# Designing a minibinder against a Mor transcription activator domain

The starting design is a 67-residue, three-helix minibinder against a Mor transcription activator domain-containing protein from Methylococcaceae. All structures are computed, and each effect reflects a prediction about the interface, not a measurement.

Target: MNPPPLPVQYLPEGLRTIADACGWDVMWKLWDNFAGGRLNVPKKPSDDNPIFLVLNSAESAVFCREFGGEILNIPKADAAKRAVRDQALRAERSAGMEINRLCLKYKLTYRQIQTICREDSPMPNNLSLFD

Starting design: MEMSDKEVRRLLIELMREIERTRSPEVLKEIGEILFALYQKALDTGNYMMVLKIAYIYEKLQEAMRQ

The predicted pose of the binder on its target:
């Protein structure tokens, strides 16, 4: 267990702010339930706001204390997931995995693998179509 | 496939709480070993949200170990 997990840099910055203020559990509950959404955070919890169906009473109180009156844009997850995928894929390629195996593993085309790994050419002349 | 995503999430919650509570370097080291195994499994299965959740907790583990 020597190397730390590398992909923490792909956690969107706004989520780190929530985690720092309210804790990991609140950050992940909000991301899991509201990714891509826009949250108008009320100054106090209420039964009719979906945020407070996700958070327990203590979490709700902290969340409203820290962010009440603000609008939070919750990032989509897709870009972060693709970044983690691409990092893992690039590491396997650098360790010698053949592109055709990566295609099968990641369900991507040969060209997509080349692009992710920065192994593609500029727009080629006629011969590259047959290589 | 020994644990479901729900079971992994419950375990991660418990590990994070132990990271916040414990002063034991031996316990922190054991938590790191568990997190690494879960990280490898999540990568191997393409569960990239779980990879990010585990990476965040590992960052907090490293902060705790420096104190």

The binder's third helix provides most of the interface, running from the target's Lys81 and Val84 past Trp31, Trp28 and Trp24 to Arg16. Its first helix also touches target Trp24. Each mutant is built from, and compared with, the best so far: the working design.

## Mutant 1

Q: Is predicted binding lost with Ile13Asp/Lys53Phe?

A: No, it is gained. Binder Lys53 paired with target Asp32 and touched Trp28; its phenylalanine replacement nestles among Leu11, Trp24, Met27, Trp28 and Trp31. Filling this hydrophobic patch plausibly outweighs placing binder Asp13 near the like-charged target Asp25, though neither mutation is tested alone. Both carry forward.

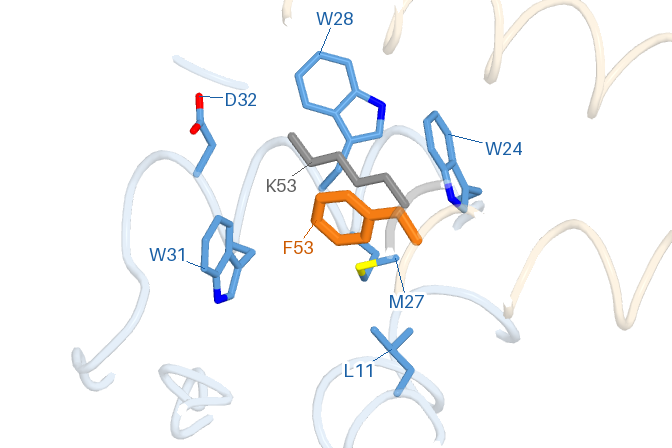
Lys53Phe, old side chain gray and new orange, with target Trp24, Trp28, Trp31 and Asp32 in blue. Dashes in these pictures mark polar contacts in a single prediction; the discussion ignores those that don't recur across predictions.

## Mutant 2

Q: If we introduce Lys29Glu/Gln62Glu, should we expect improvement?

A: No, expect no meaningful change. The binder gives up contact with target Met1 and a glancing touch on Pro3, both apparently dispensable. The working design stays.

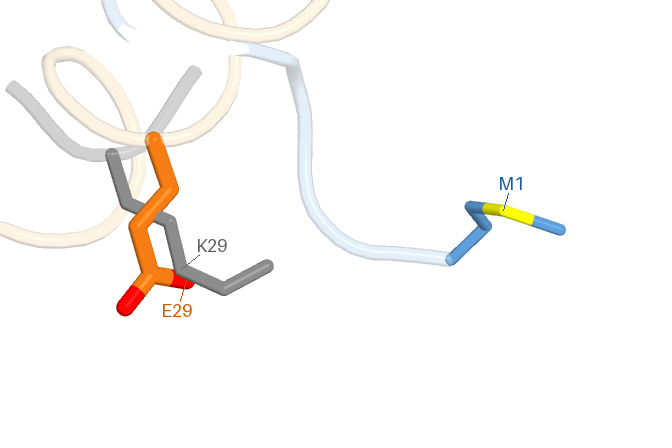
Lys29Glu with target Met1.

## Mutant 3

Q: With Tyr48Glu/Phe53Thr/Tyr56Val, is the binder predicted to hold on differently?

A: Yes, far more weakly, with no reliable placement. Binder Tyr48 lay against target Lys81, Val84 and Arg85, while binder Tyr56 touched target Leu11 and Trp24 and hydrogen-bonded to Asp20. Removing these rings along with binder Phe53 probably strips away too much packing.

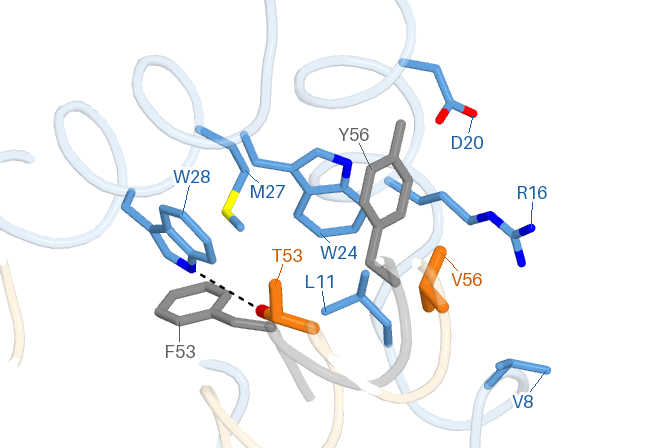
Tyr56Val and Phe53Thr with target Leu11, Asp20, Trp24 and Trp28.

## Mutant 4

Q: Is predicted binding lost with Arg9Tyr/Tyr48Ile?

A: Yes, it falls steeply, and the binder's position becomes uncertain. Tyrosine cannot reproduce binder Arg9's salt bridge with target Asp32, and isoleucine may lack the reach to cover target Lys81 and Arg85. Either could matter.

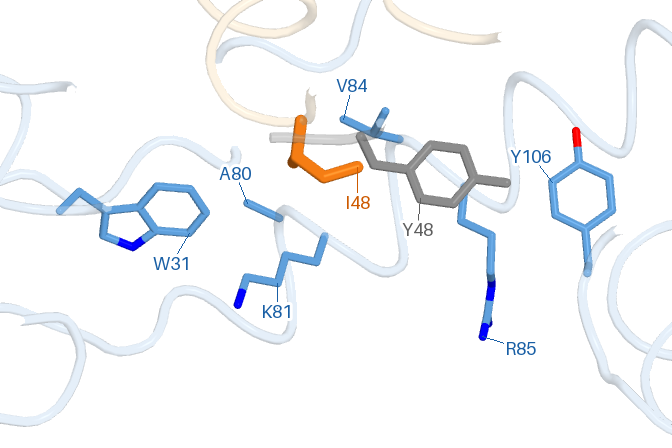
Tyr48Ile with target Lys81, Val84 and Arg85.

## Mutant 5

Q: Should we expect Met49Asp/Phe53Tyr to improve the binder?

A: No, expect a large decline. The binder shifts, its residue 49 leaving target Trp31, Ala77 and Lys81 for Trp28, and its residue 53 keeping only target Trp24. A carboxylate and a hydroxyl are probably both costly to bury here.

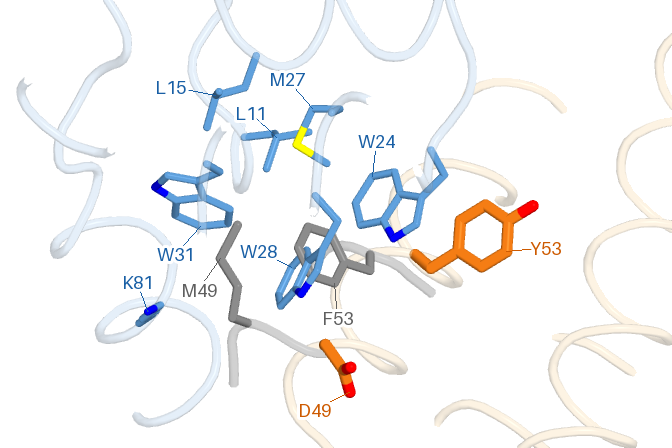
Phe53Tyr and Met49Asp with target Trp24, Trp28, Trp31 and Lys81.

## Mutant 6

Q: Does Leu52Tyr/Tyr56Phe/Lys60Ser alter the predicted hold?

A: Yes, it loosens greatly, leaving no dependable arrangement. Tyrosine may crowd the space that binder Leu52 filled among target Tyr10, Ala80 and Val84. The other mutations remove the groups that gave a hydrogen bond and a salt bridge to target Asp20.

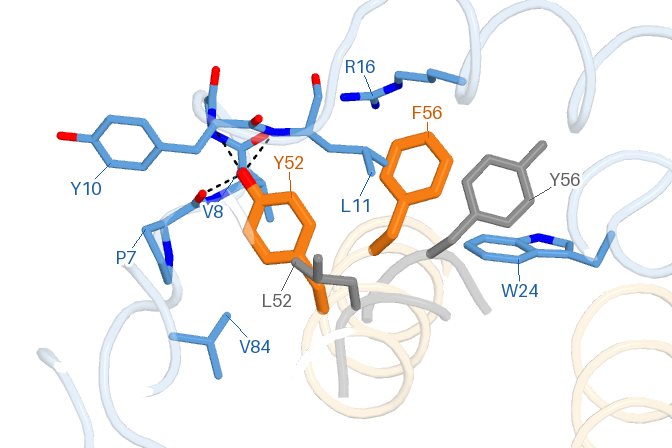
Leu52Tyr and Tyr56Phe with target Tyr10, Leu11, Trp24 and Val84.

## Mutant 7

Q: Is predicted binding lost with Lys29Phe/Phe53Trp?

A: Yes, it declines. Binder residue 29 still touches target Met1, while the new tryptophan gains target Leu15 but loses Trp31. Since position 29 tolerated glutamate, the larger ring at 53 is the likelier misfit.

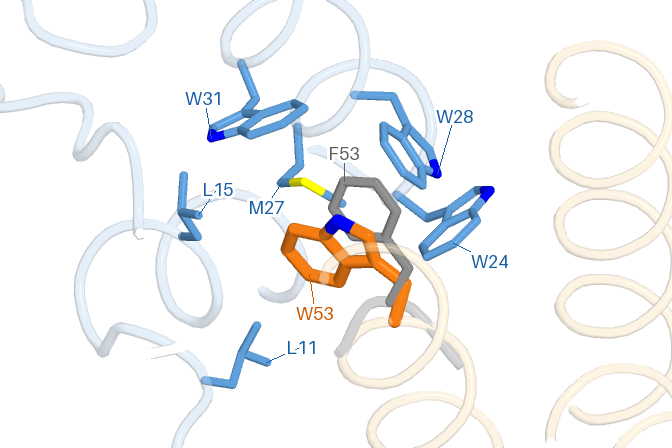
Phe53Trp with target Leu15, Trp24, Trp28 and Trp31.

## Mutant 8

Q: If we introduce Tyr39Ile/Tyr48Asp/Leu61Val, should we expect improvement?

A: No, expect a severe decline, with no trustworthy docking. Binder Tyr39 rested on target Pro7, and binder Leu61 made no lasting contact. Aspartate might seem suited to target Lys81 and Arg85, but they appear to prefer a ring along their aliphatic stems.

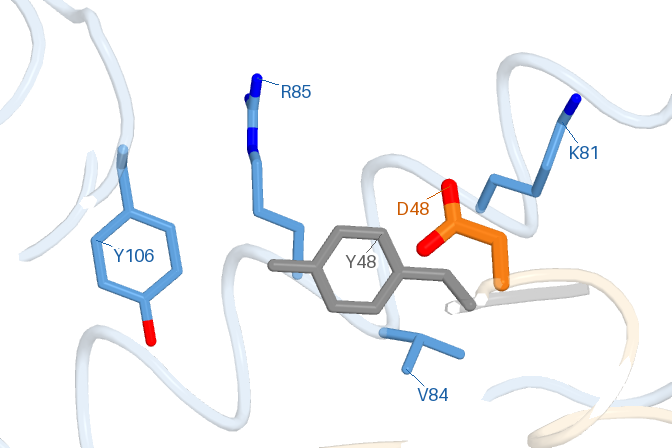
Tyr48Asp, laid onto the earlier design's pose, with target Lys81, Val84 and Arg85.

## Mutant 9

Q: With Leu12Met/Phe53Tyr/Met65Phe, is the binder predicted to hold on differently?

A: Yes, less well. Binder residues 12 and 65 lose target Trp24 and Pro3, respectively. The tyrosine keeps target Trp24 and Trp28 but misses Leu11, Met27 and Trp31, again suggesting that a hydroxyl fits this patch poorly.

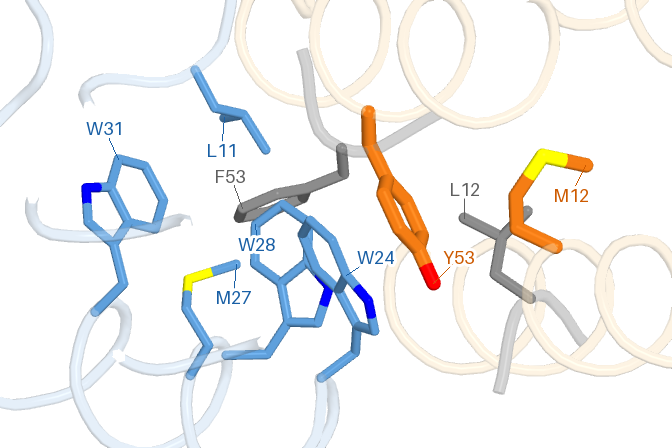
Phe53Tyr and Leu12Met with target Trp24, Met27, Trp28 and Trp31.

## Mutant 10

Q: Is predicted binding lost with Arg9Gly/Met49Lys?

A: Yes, it declines, and the binder shifts. The glycine loses target Trp28 and Asp32 and may loosen the binder's first helix. Like aspartate earlier, the lysine leaves target Trp31, Ala77 and Lys81 for Trp28, suggesting that this site resists either charge.

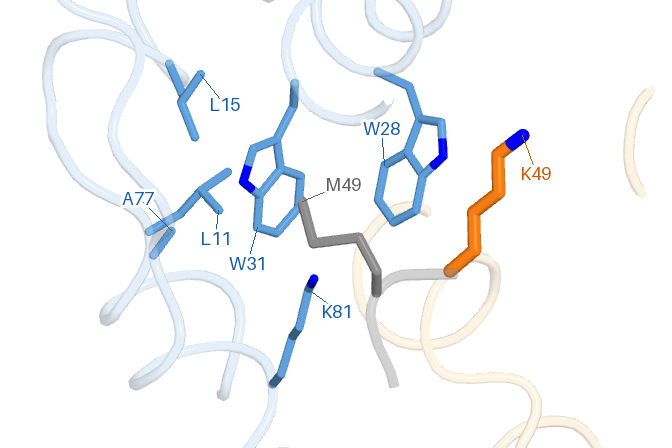
Met49Lys with target Trp28, Trp31, Ala77 and Lys81.

## Mutant 11

Q: Should we expect Leu52Glu/Glu59Phe to improve the binder?

A: No, expect much weaker binding and no settled pose. Glutamate would bring charge among target Tyr10, Ala80 and Val84, while phenylalanine removes the binder's salt bridge with target Arg16. Both plausibly hurt.

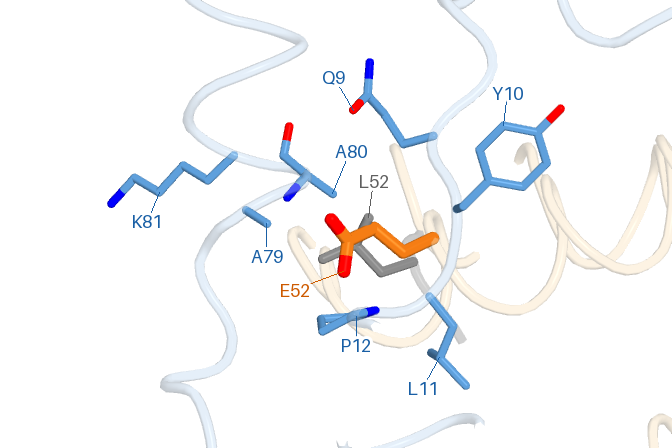
Leu52Glu with target Tyr10, Leu11 and Ala80.

## Mutant 12

Q: Does Phe36Leu/Gly46Gln alter the predicted hold?

A: Yes, it tightens. The leucine keeps phenylalanine's contact with target Pro4. In a binder loop, glutamine hydrogen-bonds to the backbone of target Lys105, where glycine made no steady contact. That may explain the gain, though binder Asp13 and Met16 also form new contacts with target Trp24. Both mutations join the working design.

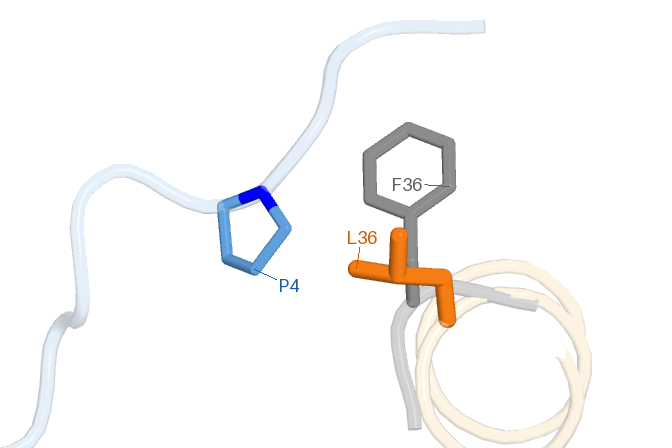
Phe36Leu with target Pro4.

## Mutant 13

Q: Is predicted binding lost with Leu52Met/Ala55Leu?

A: Yes, it declines. The methionine keeps its predecessor's contacts and adds target Gln9 and Lys81. However, binder Ala55 sat against target Pro7 and Val8, which the leucine only grazes, and binder Phe53 loses target Trp31. Extra bulk may prevent close seating.

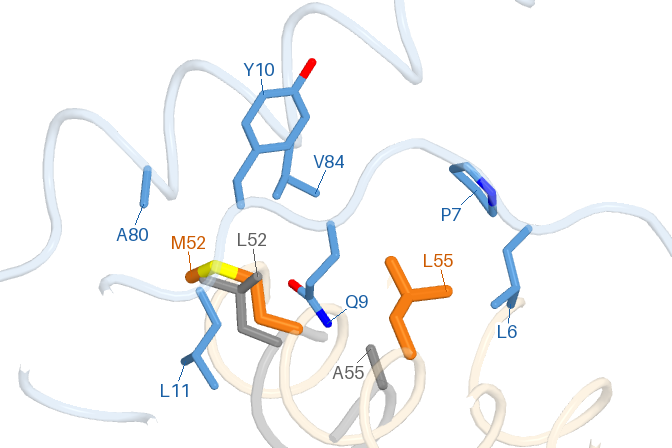
Leu52Met and Ala55Leu with target Pro7, Gln9, Tyr10 and Val84.

## Mutant 14

Q: If we introduce Arg9Pro/Leu52Ile, should we expect improvement?

A: No, expect a large decline. The isoleucine retains target Tyr10, Leu11, Ala80 and Val84. The proline keeps target Trp28 and adds Asp25 but probably distorts the binder's first helix, where Leu12 loses target Trp24.

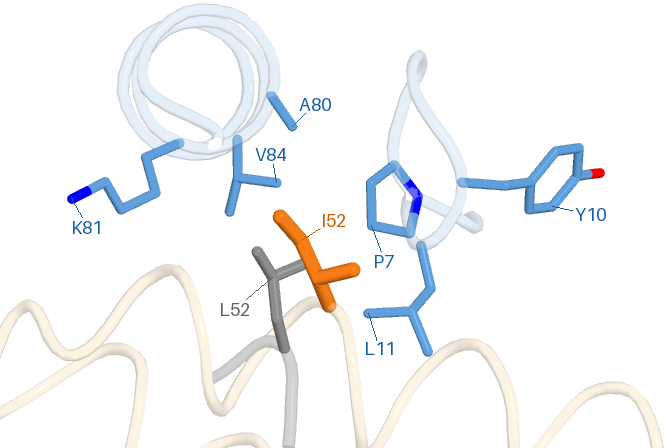
Leu52Ile with target Tyr10, Leu11, Ala80 and Val84.

## Mutant 15

Q: With Arg9Ala/Val51Ala/Leu52Ile, is the binder predicted to hold on differently?

A: Yes, it holds on better. Binder Ala9 still meets target Trp28, and the isoleucine keeps leucine's partners, strengthening the case against proline in mutant 14. Binder Ala51 loses target Pro7 and only brushes Val84, perhaps allowing closer seating: binder Leu43 now reaches target Ala88, and binder Tyr56 reaches target Met27. No mutation earns sole credit, and all three carry forward.

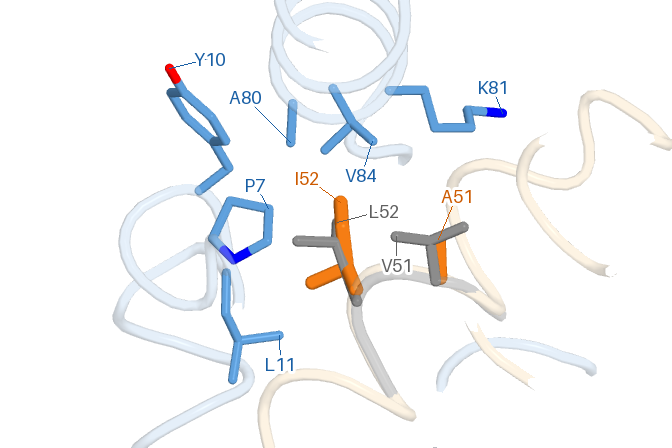
Leu52Ile and Val51Ala with target Pro7, Tyr10, Ala80 and Val84.

## Mutant 16

Q: Is predicted binding lost with Phe53Ile/Ile57Trp/Glu59Phe?

A: Yes, it drops sharply. Binder residue 53 gains target Trp24 but loses Trp28 and Trp31, while binder residue 57 stays on target Trp24. Binder residue 59 trades its salt bridge with target Arg16 for contact with Leu6 and Val8. The new packing apparently cannot replace the lost ring and charge pair.

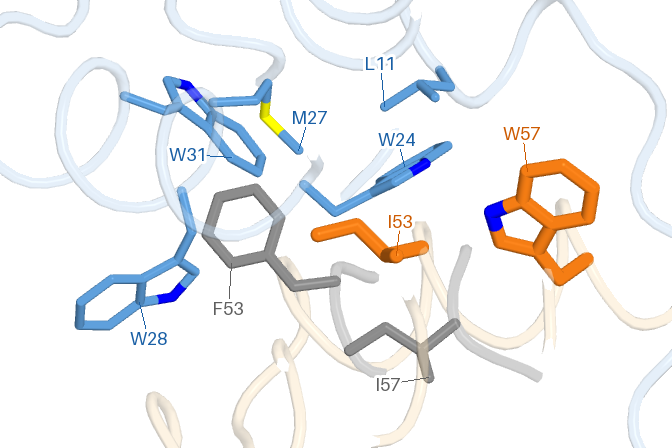
Phe53Ile and Ile57Trp with target Trp24, Met27, Trp28 and Trp31.

## What this target wants

Mutant 15 is the best overall, carrying Arg9Ala/Ile13Asp/Phe36Leu/Gly46Gln/Val51Ala/Leu52Ile/Lys53Phe. Its interface is confidently modelled, and its predicted binding is far better than the starting design's.

Final design: MEMSDKEVARLLDELMREIERTRSPEVLKEIGEILLALYQKALDTQNYMMAIFIAYIYEKLQEAMRQ

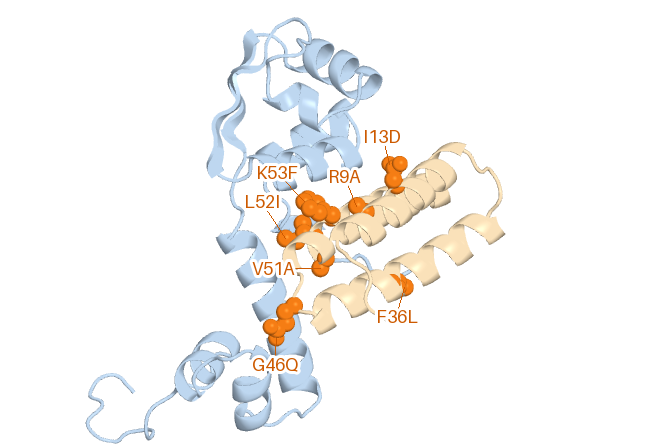
The final complex, target pale blue and binder pale orange, with side chains that differ from the start as orange spheres.

Because mutations always come in groups, individual preferences are inferences. The predictions favor a hydrophobic face on the binder's third helix: Phe53 against the target's tryptophan patch, Met49 by target Trp31, isoleucine or leucine at 52 by target Tyr10 and Val84, and small alanines at 51 and 55. Binder Tyr48 and Tyr56 flank this core with broad rings.

Around the edge, they favor binder Tyr56 and Lys60 bonding to target Asp20, binder Glu59 pairing with target Arg16, and binder Gln46 reaching the backbone of target Lys105. They disfavor charge at binder positions 49 and 52, losing the ring at 48, swapping Phe53 for tyrosine, tryptophan or a smaller residue, and proline or glycine at position 9.